Student: The target is a prophage protein from Bacillota: MLKINGVAIATPKVYEVTISDLDGESNRNANGKLIRDRIAVKRKIRLEWPPLTQAEISKLLNAVSGVFFTCEFIDPQEGIIKRTMYVGDRTSPAYCFIDGEMKWSGLKMNFVEQ

The starting nanobody is: QVQLQESGGGLVQPGGSLRLSCAASGLTFSNSDSGWFRQAPGKEREFVAMIRRDDGKTDYADSVKGRFTISRDNGKNTVYLQMDSLKPEDTAVYYCAALSLIGPSSRGEIYRLSWGQGTQVTVSS

The predicted pose of the binder on its target:
């Protein structure tokens, strides 16, 4: 469902896409009227994963280890698309005993469009 | 609460056909992009087909183009996947999915993906 540089990664349990305007500068003219300069429309993807095996989390973390990566994802405006993205925020997962085995729990990331 | 319930899976011979259904409550497919994903054992969940909420435009994975057809009945709040010319490699659990608006923000909109529980499709001789 998500591919990073062509590599399929573990299915997240939470997947939310935010489509936002990126504005340059907001000013008021001589009459006091607000003028907005829209630069771009950008995507952010908020992701949370279920507990992951070592193999699953290693594959995921290695895939996003670069400064930027190509993400194939589901976009509410355009459908299945590819965008250059980076990891904005991430949590440190915990190594826990879950369902009879050790897994990495609590991994969350935000992917932010370049 | 959003609930998506798949049905129509089963065992079928190669070359056969199945029609999957996905009924929704807590959302309407006329206002949600919707589709189908599948997961074979030991593999990641992969895209199969989707249908857009506004114009009904469809998109398919290359592996199923010409064999699978997604459709939507807004009156029944149901999405379908007609699967023809089935192959053993189509064996998987098939999941219904919907991407729905969950809230405005001051500068944008937030959409959340919801999943059904899945229905098994097995293609074998």
């Amino acid at each position: 469902m998500l591919k990073i540089n062509g590599v399929a990664i573990a299915t997240p349990k939470v997947y939310e896409v935010t489509i936002s305007d990126l504005d340059g500068e907001s000013n008021r003219n001589a009459n006091g009227k607000l003028i907005r300069d829209r630069i771009a429309v950008k995507r952010k993807i908020r992701l949370e994963w279920p507990p992951l095996t070592q193999a699953e989390i290693s594959k995921l973390l290695n895939a996003v280890s670069g400064v930027f990566f190509t993400c194939e994802f589901i976009d509410p405006q355009e459908g299945i698309i590819k965008r250059t993205m980076y990891v904005g925020d991430r949590t440190s997962p915990a190594y826990c005993f879950i369902d009879g085995e050790m897994k990495w729990s609590g991994l969350k990331m935000n992917f932010v469009e370049q | 609460q959003v609930q998506l319930q798949e049905s129509g899976g089963g065992l079928v011979q190669p070359g056969g056909s199945l029609r999957l259904s996905c009924a929704a409550s807590g959302l309407t497919f006329s206002n949600s992009d919707s589709g189908w994903f599948r997961q074979a054992p030991g593999k990641e969940r992969e895209f199969v087909a989707m249908i857009r909420r506004d114009d009904g435009k469809t998109d398919y994975a290359d592996s199923v183009k010409g064999r699978f057809t997604i459709s939507r009945d807004n009156g029944k709040n149901t999405v379908y996947l007609q699967m023809d010319s089935l192959k053993p490699e189509d064996t998987a659990v098939y999941y219904c999915a919907a991407l729905s608006l969950i809230g405005p923000s001051s500068r944008g909109e937030i959409y959340r993906l919801s999943w059904g529980q899945g229905t098994q499709v097995t293609v074998s001789s």

Every structure and effect on binding here is computed, not measured.

Tell me if K57R with G108S compromises binding.

Tutor: No, predicted binding is about the same, so the starting design remains the current lead. Binder position 57, in CDR2, makes no lasting contact as lysine or arginine. In CDR3, Gly108 only grazes target Ile19 and Ser20, while serine rests against Ser20.

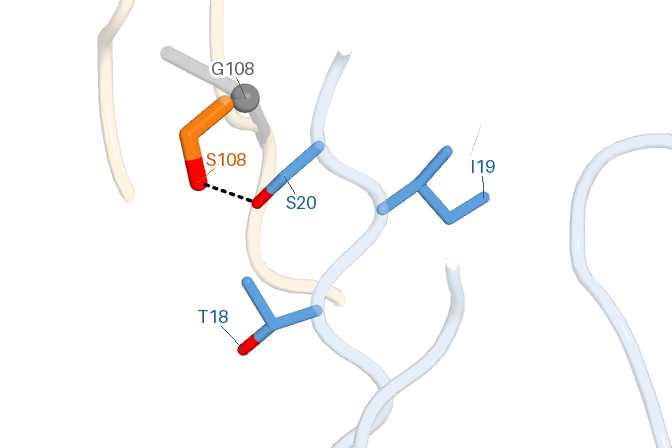
G108S beside target Thr18, Ile19 and Ser20, with the old side chain gray, the new one orange and target residues blue. Here and below, any dashes link polar atoms that lie close in one sampled model; a bond that most other predictions lack is treated as absent in the text.

Student: Should I expect G108W with E109N to leave binding intact, or change it?

Tutor: Expect it to change for the worse, so neither is kept. The binder's new Trp108 lies against target Thr18 and Ser20, and Asn109 retains glutamate's backbone hydrogen bonding to target Ile19. These contacts don't explain the drop.

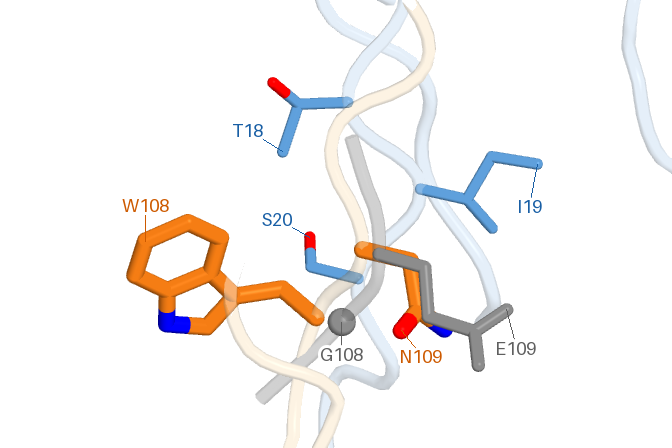
G108W and E109N with target Thr18, Ile19 and Ser20.

Student: What's R107N with R112V likely to do to binding?

Tutor: Likely diminish it greatly; the mutant can't be placed reliably on the target. In the lead's CDR3, Arg107 pairs its backbone with target Asp21 and forms a salt bridge with Asp23, while binder Arg112 forms one with target Glu16. Losing these attractions may be the cost, though the two changes can't be separated.

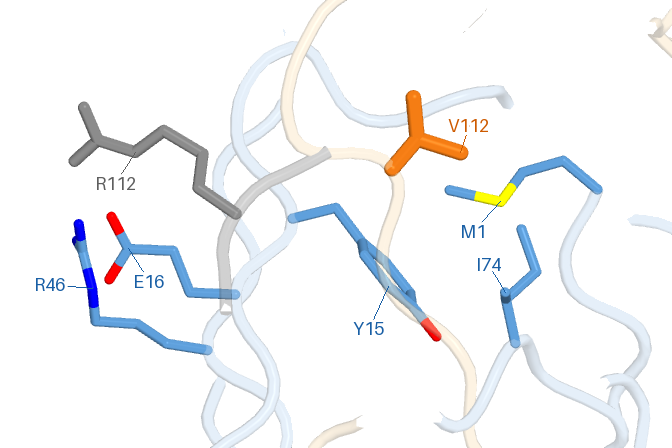
R112V, laid onto the lead's pose, near target Tyr15, Glu16 and Arg46.

Student: Where does the mutant with G108N and L113E stand relative to the current lead?

Tutor: Far behind in predicted binding, with no trustworthy bound structure. Binder Gly108 makes little contact, but Leu113, also in CDR3, nestles against target Met1, Tyr15 and Ile74 and pairs its backbone with Tyr15. A carboxylate probably suits that greasy patch poorly, although Asn108 may contribute.

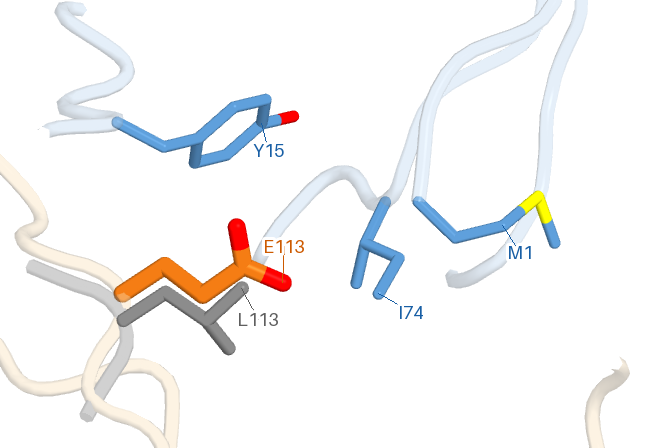
L113E with target Met1, Tyr15 and Ile74.

Student: I'm deciding whether to order G108P with R112I. Does it bind better or worse than the lead?

Tutor: Much worse, by prediction, and no convincing complex emerges. Isoleucine can't reproduce binder Arg112's salt bridge to target Glu16, and proline may restrict a backbone that glycine leaves flexible. Either could be responsible.

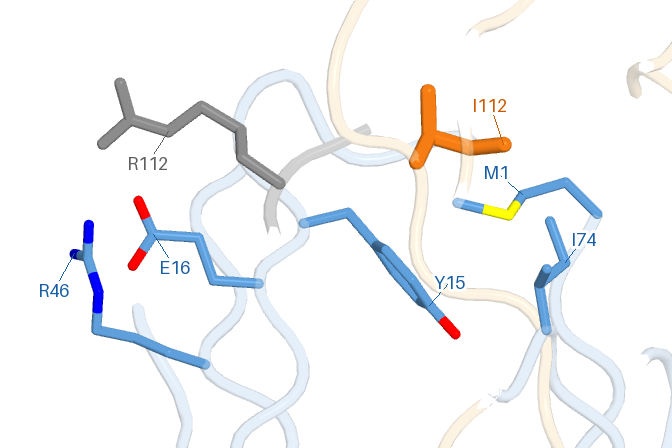
R112I, laid onto the lead's pose, near target Tyr15, Glu16 and Arg46.

Student: Tag P104S with G108S as better, worse or tie.

Tutor: Better, as modelled, and this mutant becomes the current lead. Binder Ser108 again rests on target Ser20, while Ile110 loses touch with target Glu16. Position 104 in CDR3 has no steady contact before or after. Since G108S only ties alongside K57R, P104S may help through loop shape, but the contacts don't settle it.

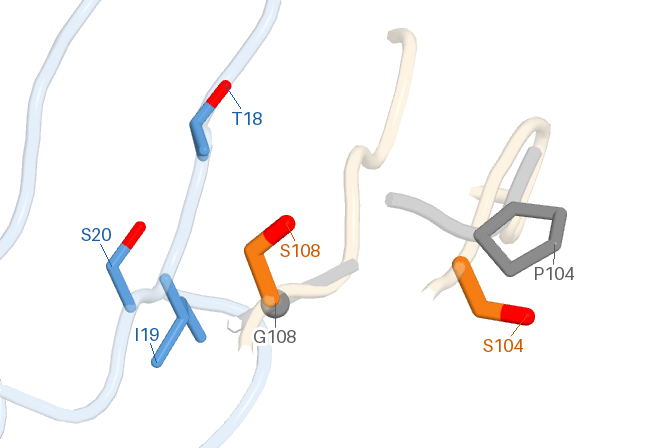
P104S and G108S with target Thr18, Ile19 and Ser20.

Student: Tell me if E109P with I110P compromises binding.

Tutor: Yes, predicted binding is severely compromised. Binder position 109 loses its backbone hydrogen bonding to target Ile19, and 110 now only skims Thr18. Binder Ser108 picks up a bond to Ile19's backbone, but Arg107 loses its pairing with target Asp21. Proline lacks a backbone NH, so these changes probably disrupt CDR3's alignment along the target strand.

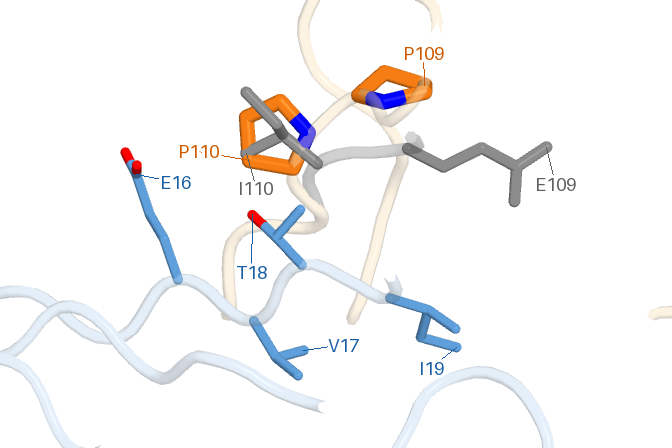
E109P and I110P along target Glu16 to Ile19.

Student: Should I expect D33L with I110T to leave binding intact, or change it?

Tutor: Expect a change for the better, and both join the lead. In CDR1, Asp33 hardly reaches target Asp75 and Pro76, whereas leucine fits against Ile74 and Pro76. Binder position 110 trades nonpolar contact with target Thr18 for a hydrogen bond. Both look chemically well matched, though neither is tested alone, and some framework contacts disappear.

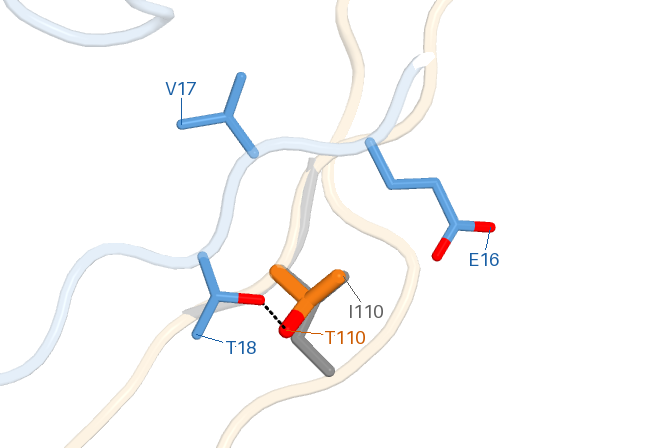
I110T with target Glu16, Val17 and Thr18.

Student: What's L33R with S108N likely to do to binding?

Tutor: Likely diminish it, so the lead stands. Binder Arg33 touches target Pro76 and Gly79 and hydrogen-bonds to Pro76's backbone, but gives up Ile74. Binder Asn108 meets target Thr18 and bonds to Ser20. The new polar contacts may not repay the loss of leucine's hydrophobic fit.

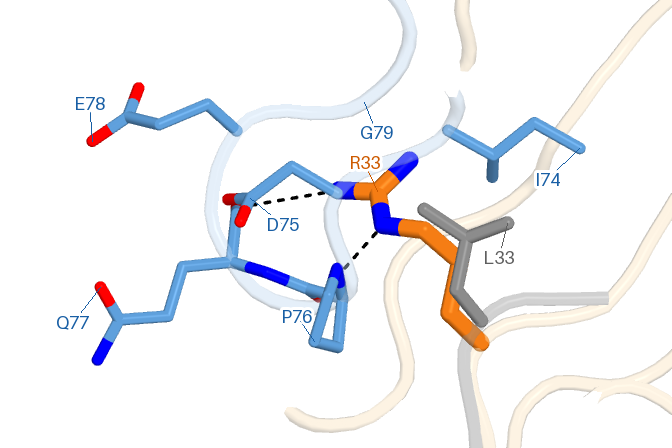
L33R beside target Ile74 to Gly79.

Student: Where does R112Y with L113I stand relative to the lead?

Tutor: Far behind, the prediction says, with no dependable placement. Tyrosine removes the charge that binder Arg112 offers target Glu16, and isoleucine reshapes the side chain facing target Met1 and Tyr15. Every mutant replacing Arg112 so far fares badly, which points to that residue without isolating it.

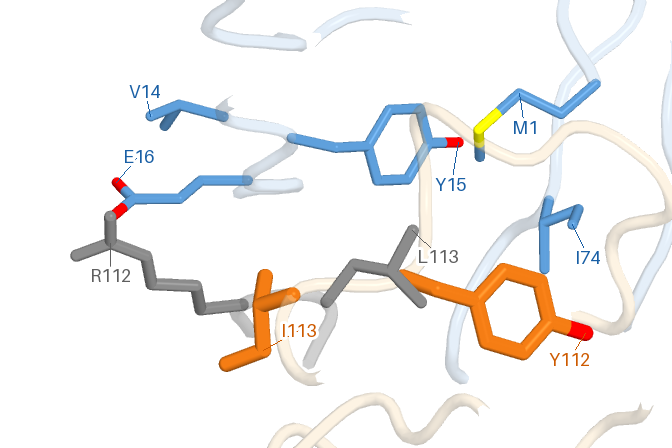
R112Y and L113I, laid onto the lead's pose, near target Met1, Tyr15 and Glu16.

Student: Suppose I order R52M with E109V. Does it bind better or worse than the lead?

Tutor: Neither; predicted binding is about the same, and they aren't kept. In CDR2, Arg52 leans on target Glu78, while methionine spreads across Gln77 to Gly79. Binder Val109 preserves the pairing with target Ile19, suggesting that this link doesn't need glutamate's charge.

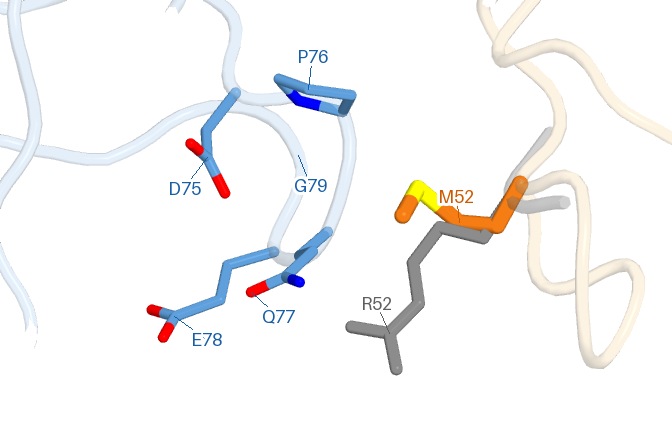
R52M beside target Asp75 to Gly79.

Student: Better, worse or tie for L99M with T110I?

Tutor: A predicted tie, leaving the lead unchanged. Leu99 in CDR3 sits against target Tyr15, Ile74 and Pro76, and methionine adds Val17. Binder Ile110 returns to nonpolar contact with target Thr18. The hydrogen bond there looks dispensable, unless methionine offsets its loss.

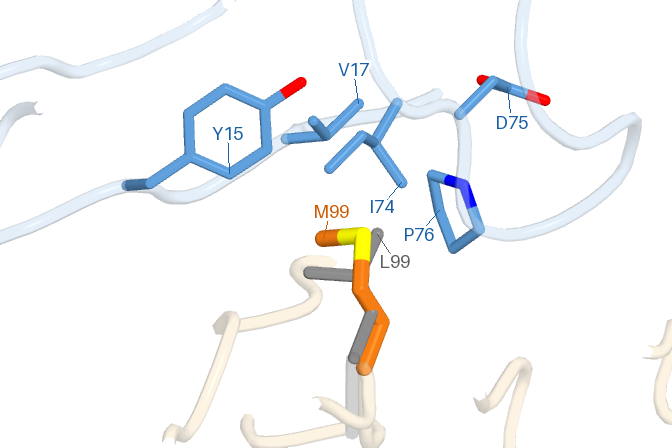
L99M with target Tyr15, Val17, Ile74 and Pro76.

Student: Tell me if I102W with Y111M compromises binding.

Tutor: Yes, modelled binding is weaker. In CDR3, Ile102 only brushes target Glu16, whereas tryptophan hydrogen-bonds to it. Binder Met111 keeps tyrosine's backbone pairing with target Val17 and its contact with Pro76. Nothing in those contacts accounts for the decline.

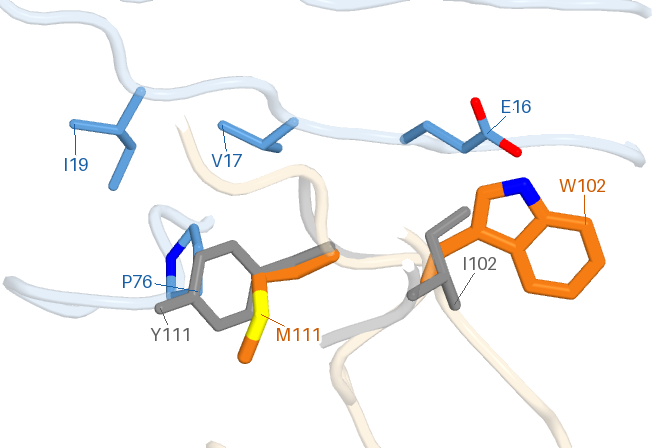
I102W and Y111M with target Glu16, Val17 and Pro76.

Student: Should I expect I102F with R107K to leave binding intact, or change it?

Tutor: Expect it to stay intact, with no new lead. Binder Phe102, like isoleucine, scarcely meets target Glu16. Binder Lys107 keeps the backbone pairing with target Asp21 but loses the salt bridge to Asp23, so that bridge appears optional.

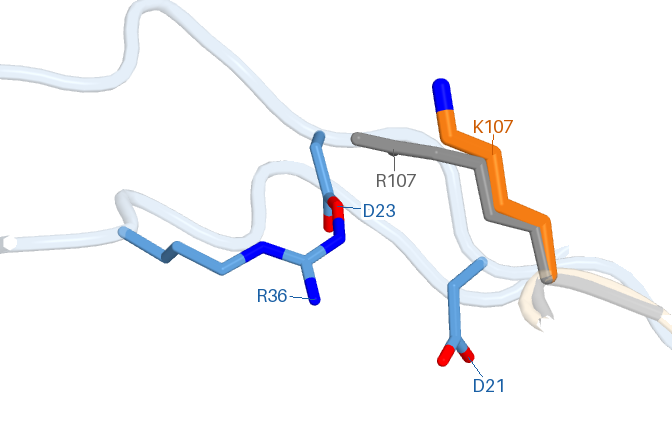
R107K with target Asp21, Asp23 and Arg36.

Student: What's S108G with Y111W likely to do to binding?

Tutor: Likely nothing, so the lead stays. Binder Trp111 holds tyrosine's contacts with target Val17 and Pro76. Binder Gly108 largely lets go of target Ser20, and Arg107 loses its links to target Asp21 and Asp23. That end of CDR3 may be forgiving, or regained framework contacts with target Met1, Ala8 and Ile9 may compensate.

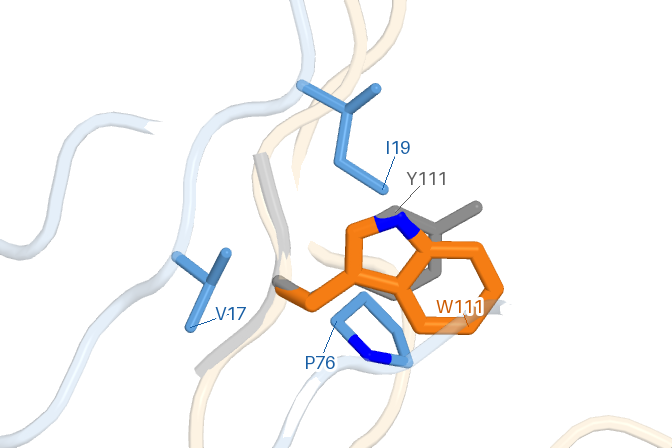
Y111W with target Val17, Ile19 and Pro76.

Student: Where does L99F with T110H stand relative to the lead?

Tutor: Level in predicted binding, so neither carries forward. Binder Phe99 keeps leucine's partners and adds target Val17 and Asp75. Binder His110 still hydrogen-bonds to target Thr18 and also presses against it. There seems to be room for rings here, without an evident reward.

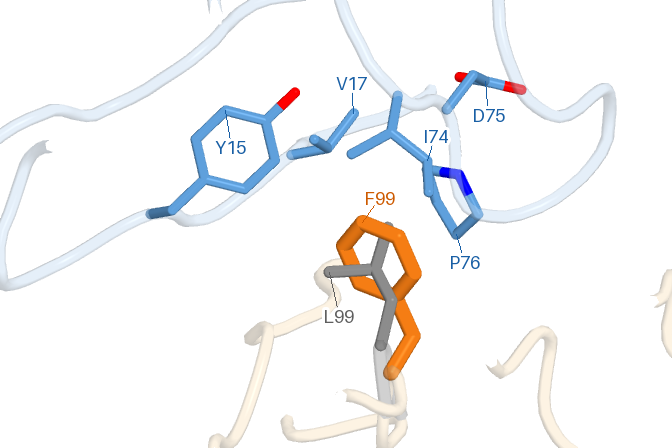
L99F with target Tyr15, Val17 and Ile74 to Pro76.

Student: I'm considering ordering M50F with Y111D. Does it bind better or worse than the lead?

Tutor: Neither; it's predicted to be much the same, and the lead holds. In CDR2, Met50 covers target Gly79 and Ile80, while phenylalanine retains only Ile80. Binder Asp111 still pairs with target Val17 and touches Pro76, so an aromatic ring seems unnecessary at 111.

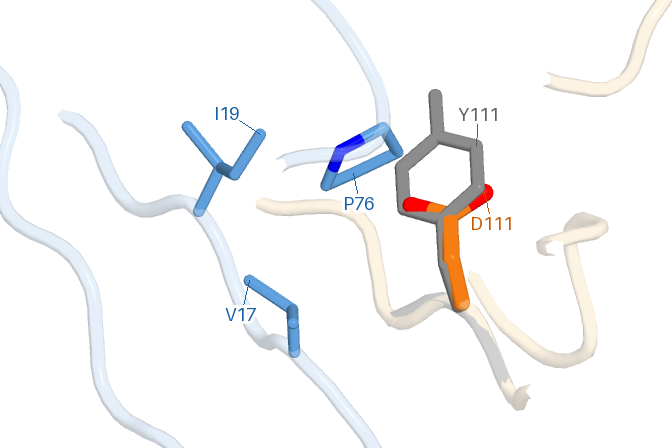
Y111D with target Val17, Ile19 and Pro76.

Student: Tag L33D with S108G as better, worse or tie.

Tutor: Worse, as computed. Binder Asp33 gives up leucine's fit against target Ile74 and Pro76, and binder Leu99 also loses Ile74. Glycine again makes little contact with target Ser20. Because S108G is tolerated alongside Y111W, the likelier cause is putting a charge back beside that hydrophobic patch.

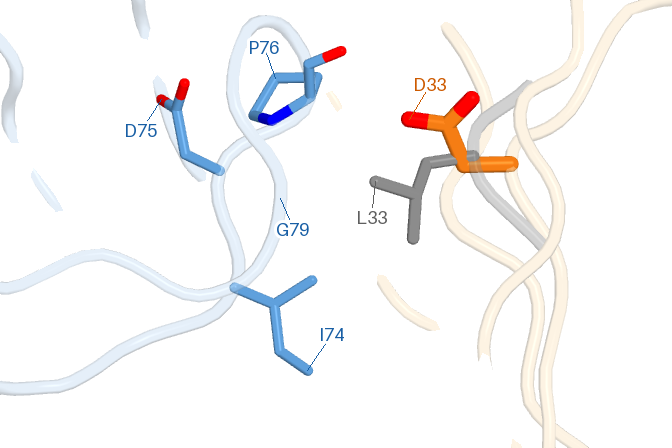
L33D with target Ile74, Asp75, Pro76 and Gly79.

Student: Tell me if Y111D with L113V compromises binding.

Tutor: No, predicted binding is intact, though the lead isn't displaced. Binder Asp111 maintains its contacts with target Val17 and Pro76. Binder Val113 loses target Met1 but still lies against Tyr15 and pairs with its backbone. A smaller nonpolar side chain apparently suffices in this combination.

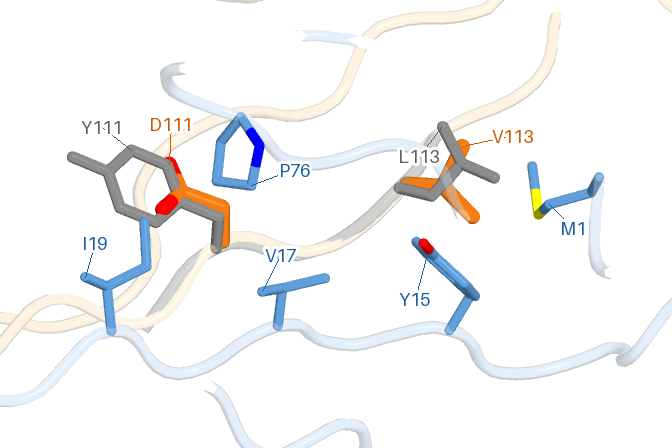
Y111D and L113V with target Met1, Tyr15, Val17 and Pro76.

Student: Which design comes out best overall?

Tutor: The one carrying D33L, P104S, G108S and I110T. It is predicted to bind far better than the start, with a confidently modelled interface: QVQLQESGGGLVQPGGSLRLSCAASGLTFSNSLSGWFRQAPGKEREFVAMIRRDDGKTDYADSVKGRFTISRDNGKNTVYLQMDSLKPEDTAVYYCAALSLIGSSSRSETYRLSWGQGTQVTVSS

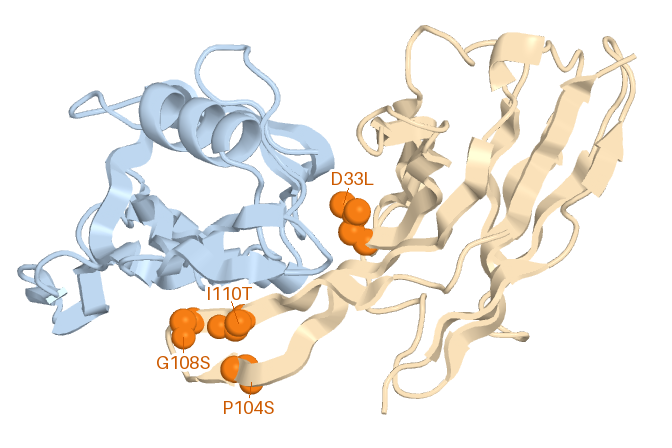
The final complex, with the target pale blue, the binder pale orange and side chains that differ from the start as orange spheres.

Student: So what does this target want from a binder?

Tutor: The predictions favor a CDR3 running along the target's strand, with the backbones of binder positions 107, 109, 111 and 113 paired to target Asp21, Ile19, Val17 and Tyr15. They favor arginine at binder 112, facing target Glu16, and leucine or valine at 113. They also favor nonpolar cover for target Ile74 and Pro76, from leucine at binder 33 and leucine, methionine or phenylalanine at 99, with binder Phe47 and Met50 on target Ile80.

The best design has serines at 104 and 108, while 110 accepts threonine, isoleucine or histidine. Since the changes come in pairs, these individual preferences are inferences. The predictions argue against prolines at binder 108 to 110, charges at 33 or 113, and replacing Arg112, and they give little reason to add bulk merely to gain contacts.